# Fitting an antibody to the loops of a phage tail fiber protein

A surface made mostly of loops poses an awkward chemical problem. At this site on a phage tail fiber protein from Bosea sp. Root670, hydrophobic side chains lie among carboxylates and exposed backbone, and a binder must cover the former without stranding polar groups that water would otherwise satisfy. Our binder is an antibody Fv. Every structure and outcome here is a computational prediction, untested by experiment.

Target: MANLTSYARKKLGDHLVGHAAWTMPSPVYLALFTADPGLSGSFAAEVAGGDYARVNISAALSDADPTSGLIVNSTIITFPTPSASWGVVSHVGLCDAAAAGNLLTRQPLSVARLISSGDPFMLLEGQIQFSFA

Starting design: VH: DVQLQESGPSLVKPSQTLSLTCSVTGDSSSIKIWSWIRKFPGNRLEYMGYVADEGITRYNPSLKSRISITRDTSKNQYYLDLNSVTTEDTATYYCANHPFDYWGQGTLVTVSA VL: DIVLTQSPATLSVTPGNSVSLSCRASQSVKIVLHWYQQKSHESPRLLIKAASTRLSGIPSRFSGSGSGTDFTLSINSVETEDFGMYFCQQDRGFPYTFGGGTKLEIK

The two are predicted to dock like this:
């Protein structure tokens, strides 16, 4: 809940109580940010340039645990190799499109990281987690 | 342009530690995750584990505490230590990156009394 | 562990003909399934990643398909250089696992 954007909160809430259907986002993408996108899910701080692109992570995510609801990345996630600095990446977020679209979740990285030209950004198994409690 | 090459003993006695080195040449700066894989007689492949640039390791539970994978960034080398070997550890050992598009040539290690 | 079962174990083919190699996973790996070729006295060579994405430099006669638990590597018009072992591999779940291989040999 704390990591969901306003868009995702409304869509999920209305769907759950039977008031408005929400189509499953497919595929889902991971986006990188140099500042917290916030509850509004702003893309203003999304990385741009340097061959940056969101990564389709649909196949990299586990199913939700039936008891805890926890979702993790079960595979290593690798971003394109930067051709220029992407800046200091401090947050990641789940998106419903490869470009534009809606931010569904956002969360801080455990440690913000400067991503320099030629320095691939990777997330090892379990380094991204989603929970809905 | 990256090349990997395994080196180490070809014969190890049971109960000893098997120690192998993976030497990396060329521009390895874009490679962050380094793995060891072995191929048993009969063509069965087993993923052993990896070490990432930040020092994080992950090991196949089948090897339990017998395995250690380390790196020396000053030498561009990765190491495999497999403790308490038996004849069942006889295999060709490969080093490879993740996502496994660069592999070493492999080195046959025989465990024999 | 996720078990990958490859069939057939051996596939004999006359050059110029087409073949399909099967890999079945014991549980869904979605599309996180990769194909390798290994010729005698060589290291494995990655051909296809993520079920269907051919690596740069791999001939277009190689293609992959499938998702979930059932995967296929197809080779159109097999050439003499294609004979050898073929392995599937998953890294959706740890430990990563390989199939038992399919030997492609001349008929």
């Amino acid at each position: 809940m704390a990591n969901l954007t306003s868009y995702a909160r409304k869509k999920l809430g209305d769907h759950l109580v039977g008031h408005a259907a929400w189509t499953m986002p497919s595929p889902v993408y991971l986006a990188l940010f140099t500042a917290d996108p916030g509850l509004s899910g702003s893309f203003a701080a999304e990385v741009a340039g340097g061959d940056y692109a969101r990564v389709n992570i649909s196949a990299a995510l586990s199913d939700a645990d039936p008891t805890s609801g926890l979702i993790v990345n079960s595979t290593i996630i690798t971003f394109p190799t930067p051709s220029a600095s992407w800046g200091v990446v401090s947050h990641v977020g789940l998106c419903d499109a490869a470009a534009a679209g809606n931010l569904l979740t956002r969360q801080p990285l455990s440690v913000a990281r400067l991503i320099s030209s030629g320095d691939p950004f990777m997330l090892l198994e379990g380094q991204i987690q989603f929970s809905f409690a | 342009d990256v090349q990997l090459q395994e080196s180490g003993p070809s014969l190890v006695k049971p109960s000893q530690t098997l120690s192998l080195t993976c030497s990396v040449t060329g521009d390895s700066s874009s490679i962050k995750i380094w793995s060891w894989i072995r191929k048993f007689p009969g063509n069965r492949l087993e993923y052993m584990g990896y070490v990432a640039d930040e020092g994080i390791t992950r090991y196949n539970p089948s090897l339990k505490s017998r395995i250690s994978i380390t790196r020396d960034t000053s030498k561009n080398q990765y190491y495999l230590d497999l403790n308490s070997v038996t004849t069942e550890d006889t295999a060709t050992y490969y080093c490879a990156n993740h996502p496994f598009d660069y592999w070493g040539q492999g080195t046959l290690v025989t465990v024999s009394a | 562990d996720i078990v990958l079962t490859q069939s057939p174990a051996t596939l004999s083919v006359t050059p110029g003909n087409s073949v399909s190699l099967s890999c079945r996973a014991s549980q869904s790996v979605k599309i996180v399934l990769h194909w390798y070729q290994q010729k005698s006295h060589e290291s494995p060579r990655l051909l296809i990643k993520a079920a269907s994405t051919r690596l740069s430099g791999i001939p277009s006669r190689f293609s992959g398909s499938g998702s979930g638990t059932d995967f296929t590597l197809s080779i159109n018009s097999v050439e003499t250089e294609d004979f050898g072992m073929y392995f599937c591999q998953q890294d959706r779940g740890f430990p990563y696992t390989f199939g038992g291989g399919t030997k492609l040999e001349i008929k």

Heavy- and light-chain residues carry the prefixes H: and L:, target residues carry none, and numbering is sequential along each chain. Each variant is built from, and compared with, the working design, the best so far.

## 1. H:H98Y, L:I31T and L:L55A

With H:H98Y, L:I31T and L:L55A, predicted binding rises. In CDR-H3, H:Tyr98 rests against Ile76 as the histidine did, perhaps covering it better with its larger ring. L:31 only grazes Ala59 before and after, L:55 has no persistent target contact, and H:Ser30 loses its contact with Pro120. We cannot apportion the credit, and all three changes enter the working design.

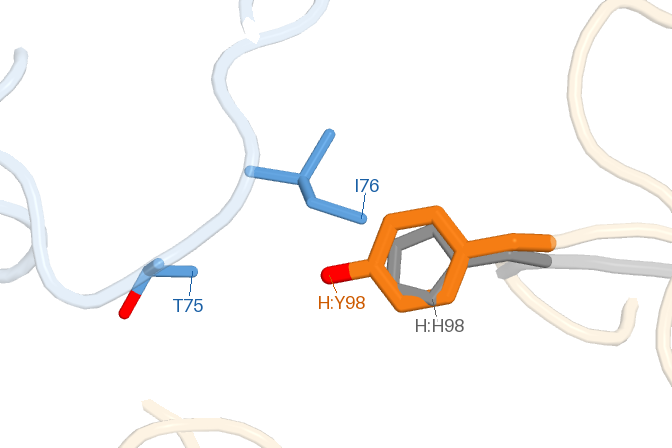
H:H98Y beside Thr75 and Ile76, with the old side chain gray, the new one orange and target residues blue. Throughout, dashed lines are the polar contacts of just the one model drawn; the text follows the consensus of the predictions, so the two can differ.

## 2. H:I33V, L:K30R and L:V32N

The short version for H:I33V, L:K30R and L:V32N is likely worse binding. In CDR-H1, H:Ile33 spans Ile76, Met122 and Leu124, whereas the shorter valine misses Leu124. In CDR-L1, L:Arg30 keeps the lysine's salt bridge to Asp63 but gives up Ala59. L:Asn32 adds a hydrogen bond to the Ala59 backbone, while L:Arg92 loses one to Ser74. Any of these losses could matter, and none of the changes is kept.

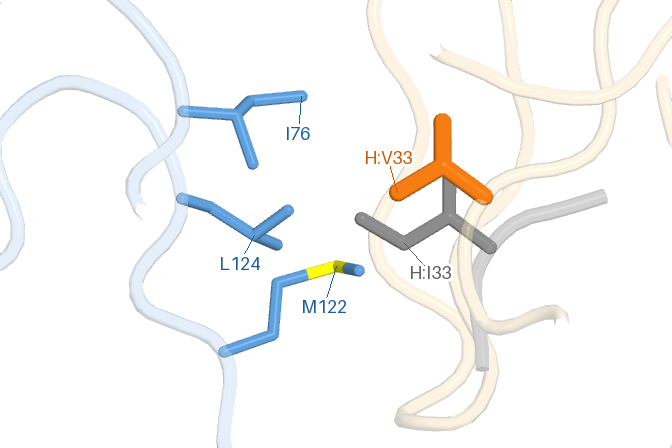
H:I33V with Ile76, Met122 and Leu124.

## 3. L:V32N

Bearing L:V32N alone, the binder is predicted to bind less strongly. Valine's nonpolar contact with Ala59 becomes a hydrogen bond to its backbone, and the bond from L:Arg92 to Ser74 again disappears. In these surroundings the exchange apparently does not pay, so valine stays.

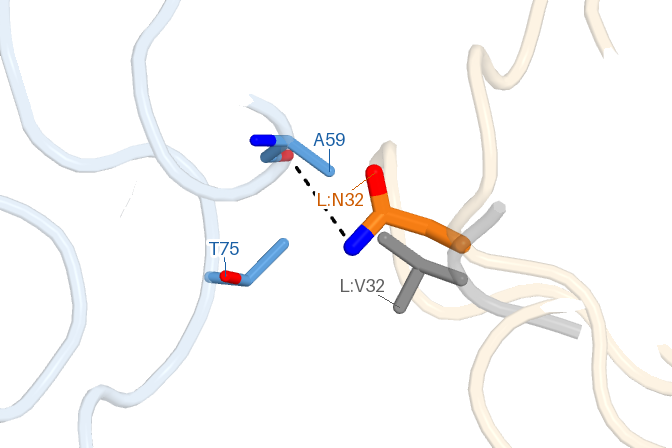
L:V32N with Ala59 and Thr75.

## 4. L:F94K

For L:F94K, predicted affinity is essentially unaltered. The CDR-L3 phenylalanine only brushes Glu125, while lysine lies against it and hydrogen-bonds to the Ser74 backbone. However, H:Arg58 trades its salt bridge and packing with Glu125 for a bond to that residue's backbone. Gains and losses may cancel, and the change is not adopted.

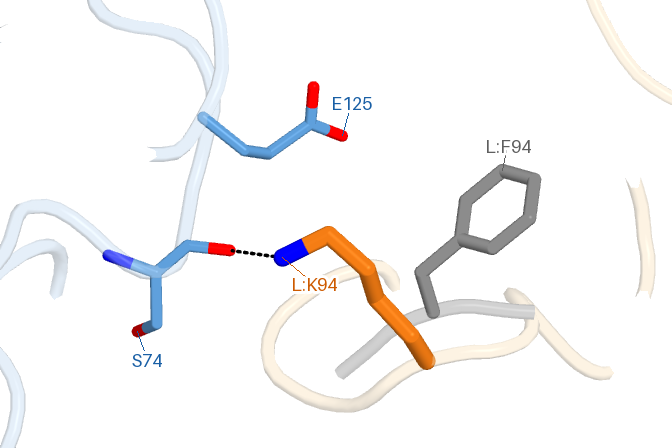
L:F94K with Ser74 and Glu125.

## 5. H:I33F

The change is H:I33F, and what follows for predicted binding is severe impairment. The model can no longer place the binder reliably, leaving no new contacts to read. Isoleucine sits against Ile76, Met122 and Leu124, and a rigid phenyl ring is plausibly too bulky there. We keep isoleucine.

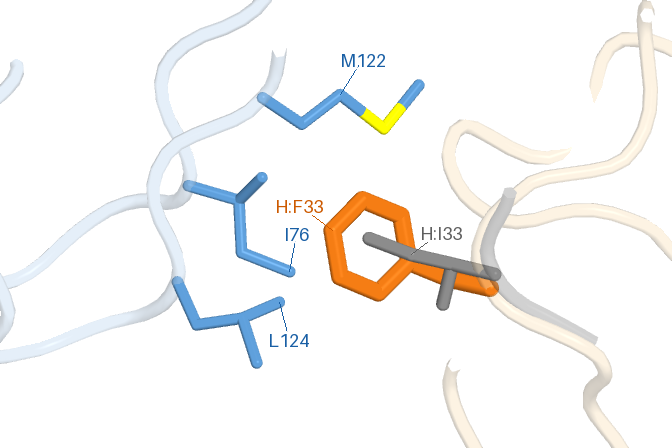
H:I33F laid onto the earlier design's pose, with Ile76, Met122 and Leu124.

## 6. H:S29Q, H:S30P and L:D91Q

The modeled complex suggests that H:S29Q, H:S30P and L:D91Q together leave binding about the same. Both serines merely skim the loop around Gly118. H:Gln29 now contacts Gly118 and hydrogen-bonds to Asp119 and the Ser117 backbone, while H:Pro30 meets Pro120. L:Gln91, like the aspartate, scarcely reaches Thr75. Bonds at an exposed rim may do little more than replace bonds to water. The working design stands.

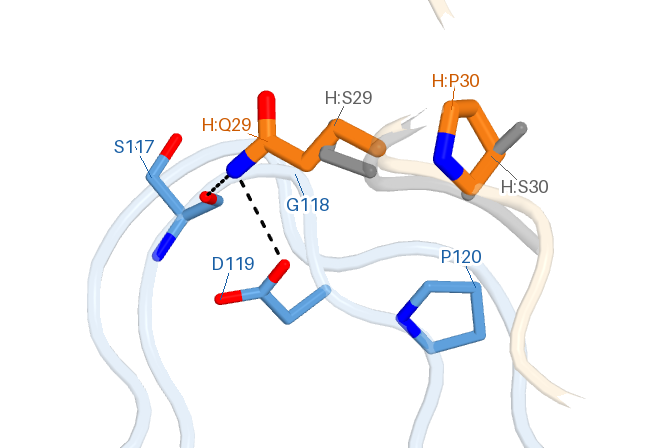
H:S29Q and H:S30P beside Ser117, Gly118, Asp119 and Pro120.

## 7. H:R58H

Given H:R58H, predicted binding stays level. This CDR-H2 position still contacts Glu125 but loses its salt bridge, while the L:Arg92 backbone gains a hydrogen bond to Thr75. The ion pair therefore seems replaceable, although arginine remains in the working design.

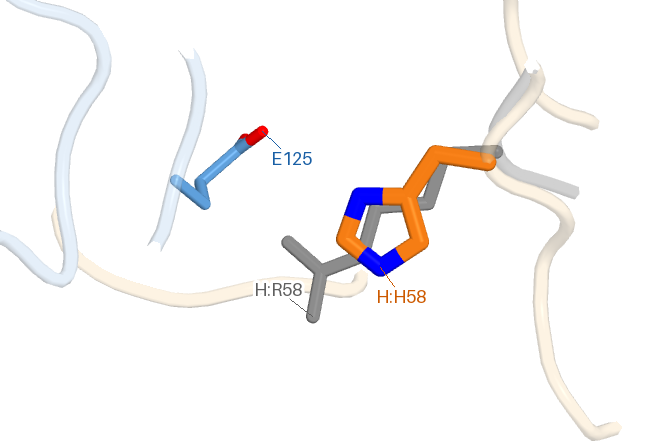
H:R58H beside Glu125.

## 8. H:Y50V

For H:Y50V, the likely result is much worse binding, and the model finds no convincing arrangement of the complex. H:Tyr50, in CDR-H2, serves both chemistries of the site, lying against Ile76 and Leu124 while hydrogen-bonding to Glu125. Valine has neither the reach nor the hydroxyl, which probably explains the loss. Tyrosine stays.

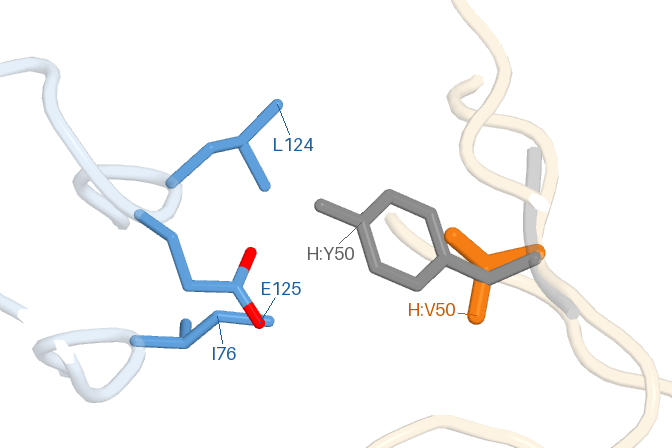
H:Y50V laid onto the earlier design's pose, with Ile76, Leu124 and Glu125.

## 9. L:V32N and L:D91Y

Carrying L:V32N and L:D91Y, the binder is expected to bind more strongly. L:Asn32 again hydrogen-bonds to the Ala59 backbone, and L:Arg92 again loses its bond to Ser74. This time, though, both L:Asn32 and L:Tyr91 press against Thr75, which L:Asp91 hardly reached.

Because the asparagine alone was unfavorable, the tyrosine makes the difference in this pairing, perhaps by filling space and supporting its neighbor. We have not seen it alone in this background. Both changes are carried forward.

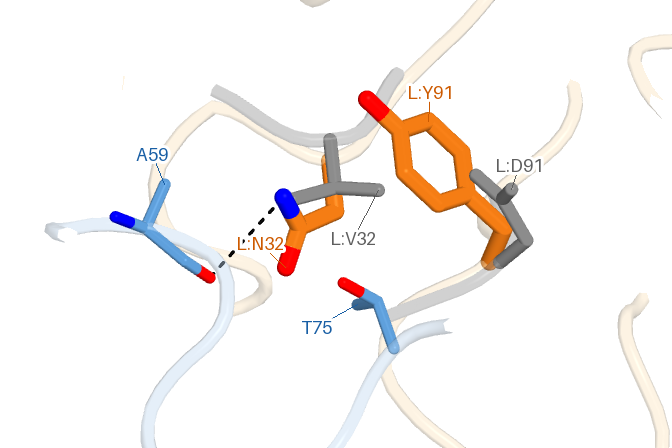
L:V32N and L:D91Y with Ala59 and Thr75.

## 10. L:T31I and L:R92K

With L:T31I and L:R92K, predicted affinity is compromised. L:31 remains marginal to Ala59. L:Lys92 keeps arginine's hydrogen bonds to the Ala59 and Leu61 backbone and adds bonds to Ser74 and Thr75. H:Tyr50 gains packing with Glu125, but L:Asn32 comes away from Thr75. That loss may outweigh the extra bonds, though the contacts give no clear explanation. Neither change is kept.

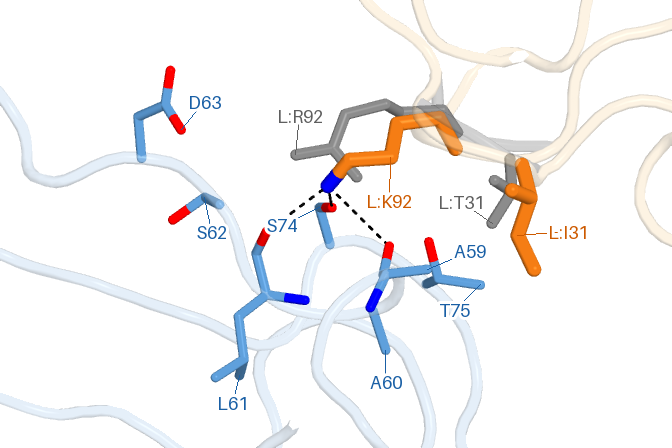
L:R92K and L:T31I with Ala59 through Asp63, Ser74 and Thr75.

## 11. L:F94N

The change is L:F94N, and the computed consequence is enhanced binding. Phenylalanine was only fleetingly near Glu125, and asparagine makes no lasting target contact, so the contacts do not explain the gain. Since lysine gave no benefit earlier, polarity alone is an unlikely answer; a small residue may suit the loop's shape. L:Asn94 joins the working design.

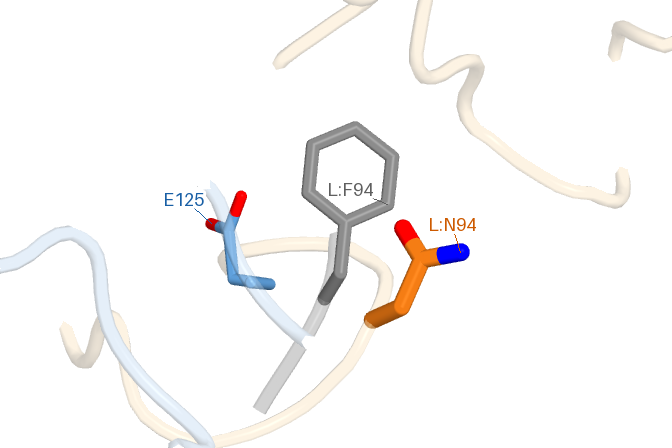
L:F94N near Glu125.

## 12. H:K32F, H:R58S and L:Y91H

Modeling suggests that H:K32F, H:R58S and L:Y91H greatly loosen binding, with no dependable placement of the binder. H:Lys32 had paired with Asp119 while lying along Met122, H:Arg58 had paired with Glu125, and L:Tyr91 had covered Thr75. Two positive charges facing carboxylates vanish and a ring shrinks, so no single change can be blamed. All are discarded.

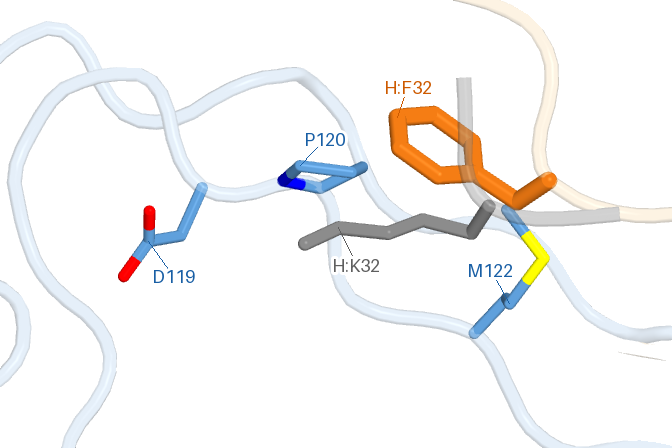
H:K32F with Asp119, Pro120 and Met122.

## 13. L:N32D

Given L:N32D, predicted binding drops sharply. Aspartate retains the Thr75 contact but loses the hydrogen bond to the Ala59 backbone. The two side chains are nearly the same shape, so the likely cause is chemical: an amide can donate to a backbone carbonyl, whereas a carboxylate cannot and is costly to bury. Asparagine stays.

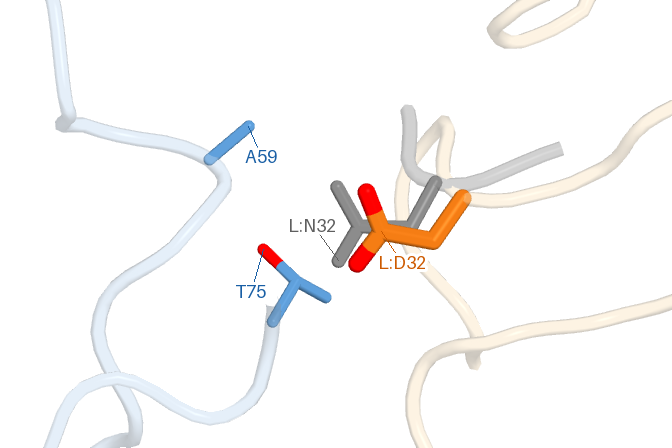
L:N32D with Ala59 and Thr75.

## 14. H:Y98H and L:N32V

The forecast for H:Y98H and L:N32V, both returns to starting residues, is far worse binding. Histidine still meets Ile76. Valine touches Ala59 and Thr75 but cannot form the backbone hydrogen bond, and L:Arg92 loses contact with Ser74. At least one of the replaced residues appears important in this background, and we retain both.

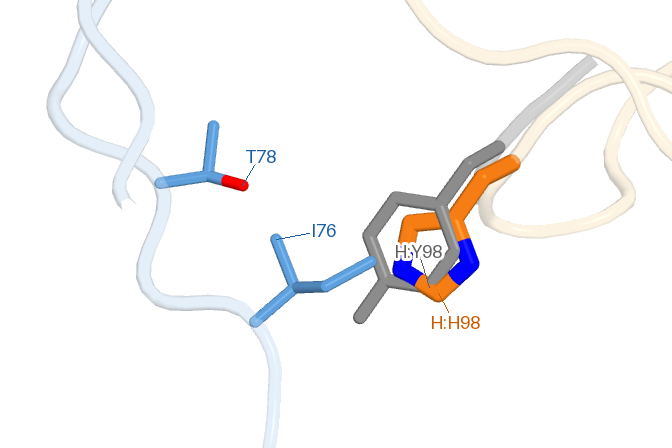
H:Y98H with Ile76 and Thr78.

## 15. H:Y50T, L:N32M and L:Y96E

Bearing H:Y50T, L:N32M and L:Y96E, the binder is predicted to bind far less strongly, and its position becomes uncertain. The changes remove both tyrosines that hydrogen-bond to Glu125, the ring against Ile76 and Leu124, and the amide that engages Ala59. L:Glu96 would also put a negative charge near Glu125. Each is a plausible liability, and none is carried forward.

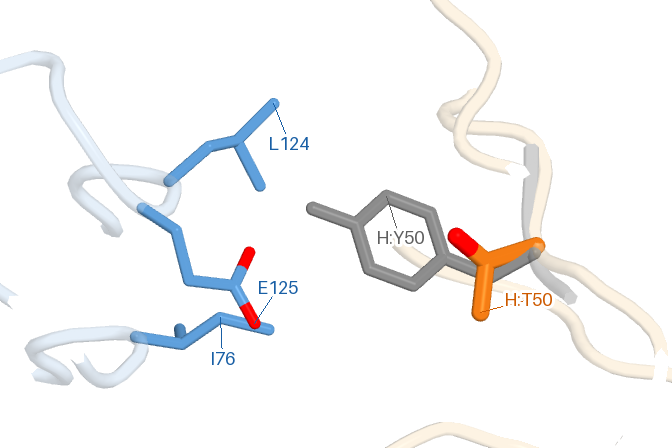
H:Y50T laid onto the earlier design's pose, with Ile76, Leu124 and Glu125.

## 16. L:R92F

For L:R92F, predicted affinity is badly compromised. The CDR-L3 arginine hydrogen-bonds to the Ala59 and Leu61 backbone and lies against Ser74. Phenylalanine has no side-chain donor and holds no stable contact. The binder shifts, and H:Tyr50 loses Leu124, suggesting that the arginine helps anchor the whole interface. It stays.

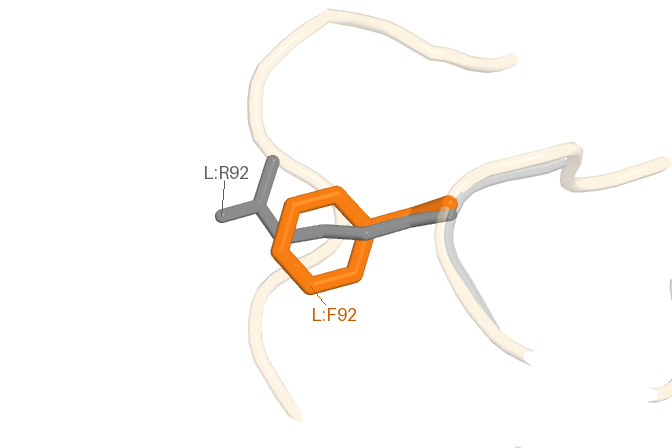
L:R92F, with the old binder laid onto the new pose and no target residue close enough to be drawn.

## 17. H:S30L

The change is H:S30L, with no appreciable net effect on predicted binding. Serine here contacts Pro120, while leucine only skims Gly118 and Pro120. As with proline earlier, this edge of CDR-H1 seems tolerant, and serine remains.

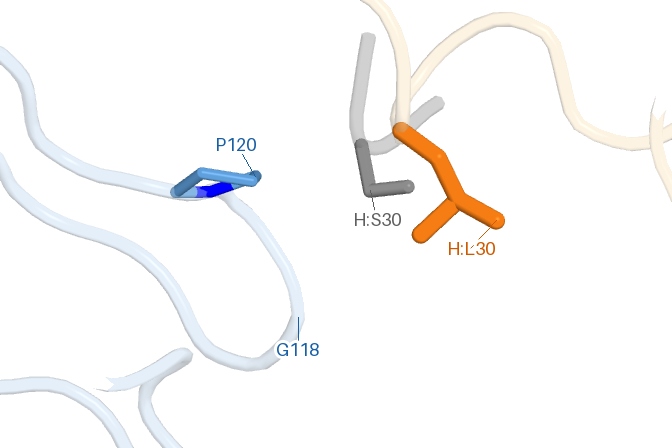
H:S30L beside Gly118 and Pro120.

## The resulting design

The best design overall is variant 11, carrying H:H98Y, L:I31T, L:V32N, L:L55A, L:D91Y and L:F94N. It is predicted to bind far better than the starting design, and its interface is modeled with confidence.

Final design: VH: DVQLQESGPSLVKPSQTLSLTCSVTGDSSSIKIWSWIRKFPGNRLEYMGYVADEGITRYNPSLKSRISITRDTSKNQYYLDLNSVTTEDTATYYCANYPFDYWGQGTLVTVSA VL: DIVLTQSPATLSVTPGNSVSLSCRASQSVKTNLHWYQQKSHESPRLLIKAASTRASGIPSRFSGSGSGTDFTLSINSVETEDFGMYFCQQYRGNPYTFGGGTKLEIK

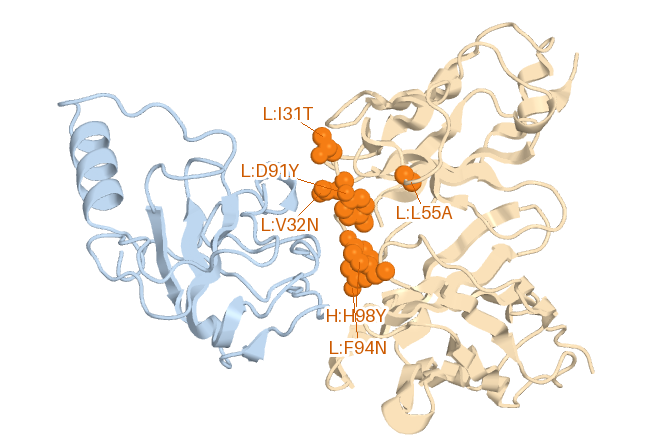
The whole final complex, with the target pale blue, the binder pale orange and side chains that differ from the start as orange spheres.

## What this target wants

On the hydrophobic patch of Ile76, Met122 and Leu124, the predictions favor closely fitted side chains: isoleucine at H:33 and tyrosine at H:50, with H:Ala52 and H:Ile56 alongside. Tyrosine at H:98 probably helps too, though it was never changed alone.

Around the patch, they favor complementary polar groups. H:Tyr50 and L:Tyr96 hydrogen-bond to Glu125, while H:Lys32 pairs with Asp119 and L:Lys30 with Asp63, although the individual worth of these bonds is untested. The backbone at Ala59 and Leu61 appears to want donors, supplied by L:Arg92 and L:Asn32, with the asparagine favored when L:Tyr91 joins it against Thr75. Asparagine is also preferred at L:94, while H:30 and the salt bridge from H:58 allow some latitude.

The predictions argue against a bulky ring at H:33, a short side chain at H:50, a carboxylate at L:32 and a nonpolar ring at L:92. They also warn that extra hydrogen bonds need not improve a design, and that a residue's value can depend on its neighbors.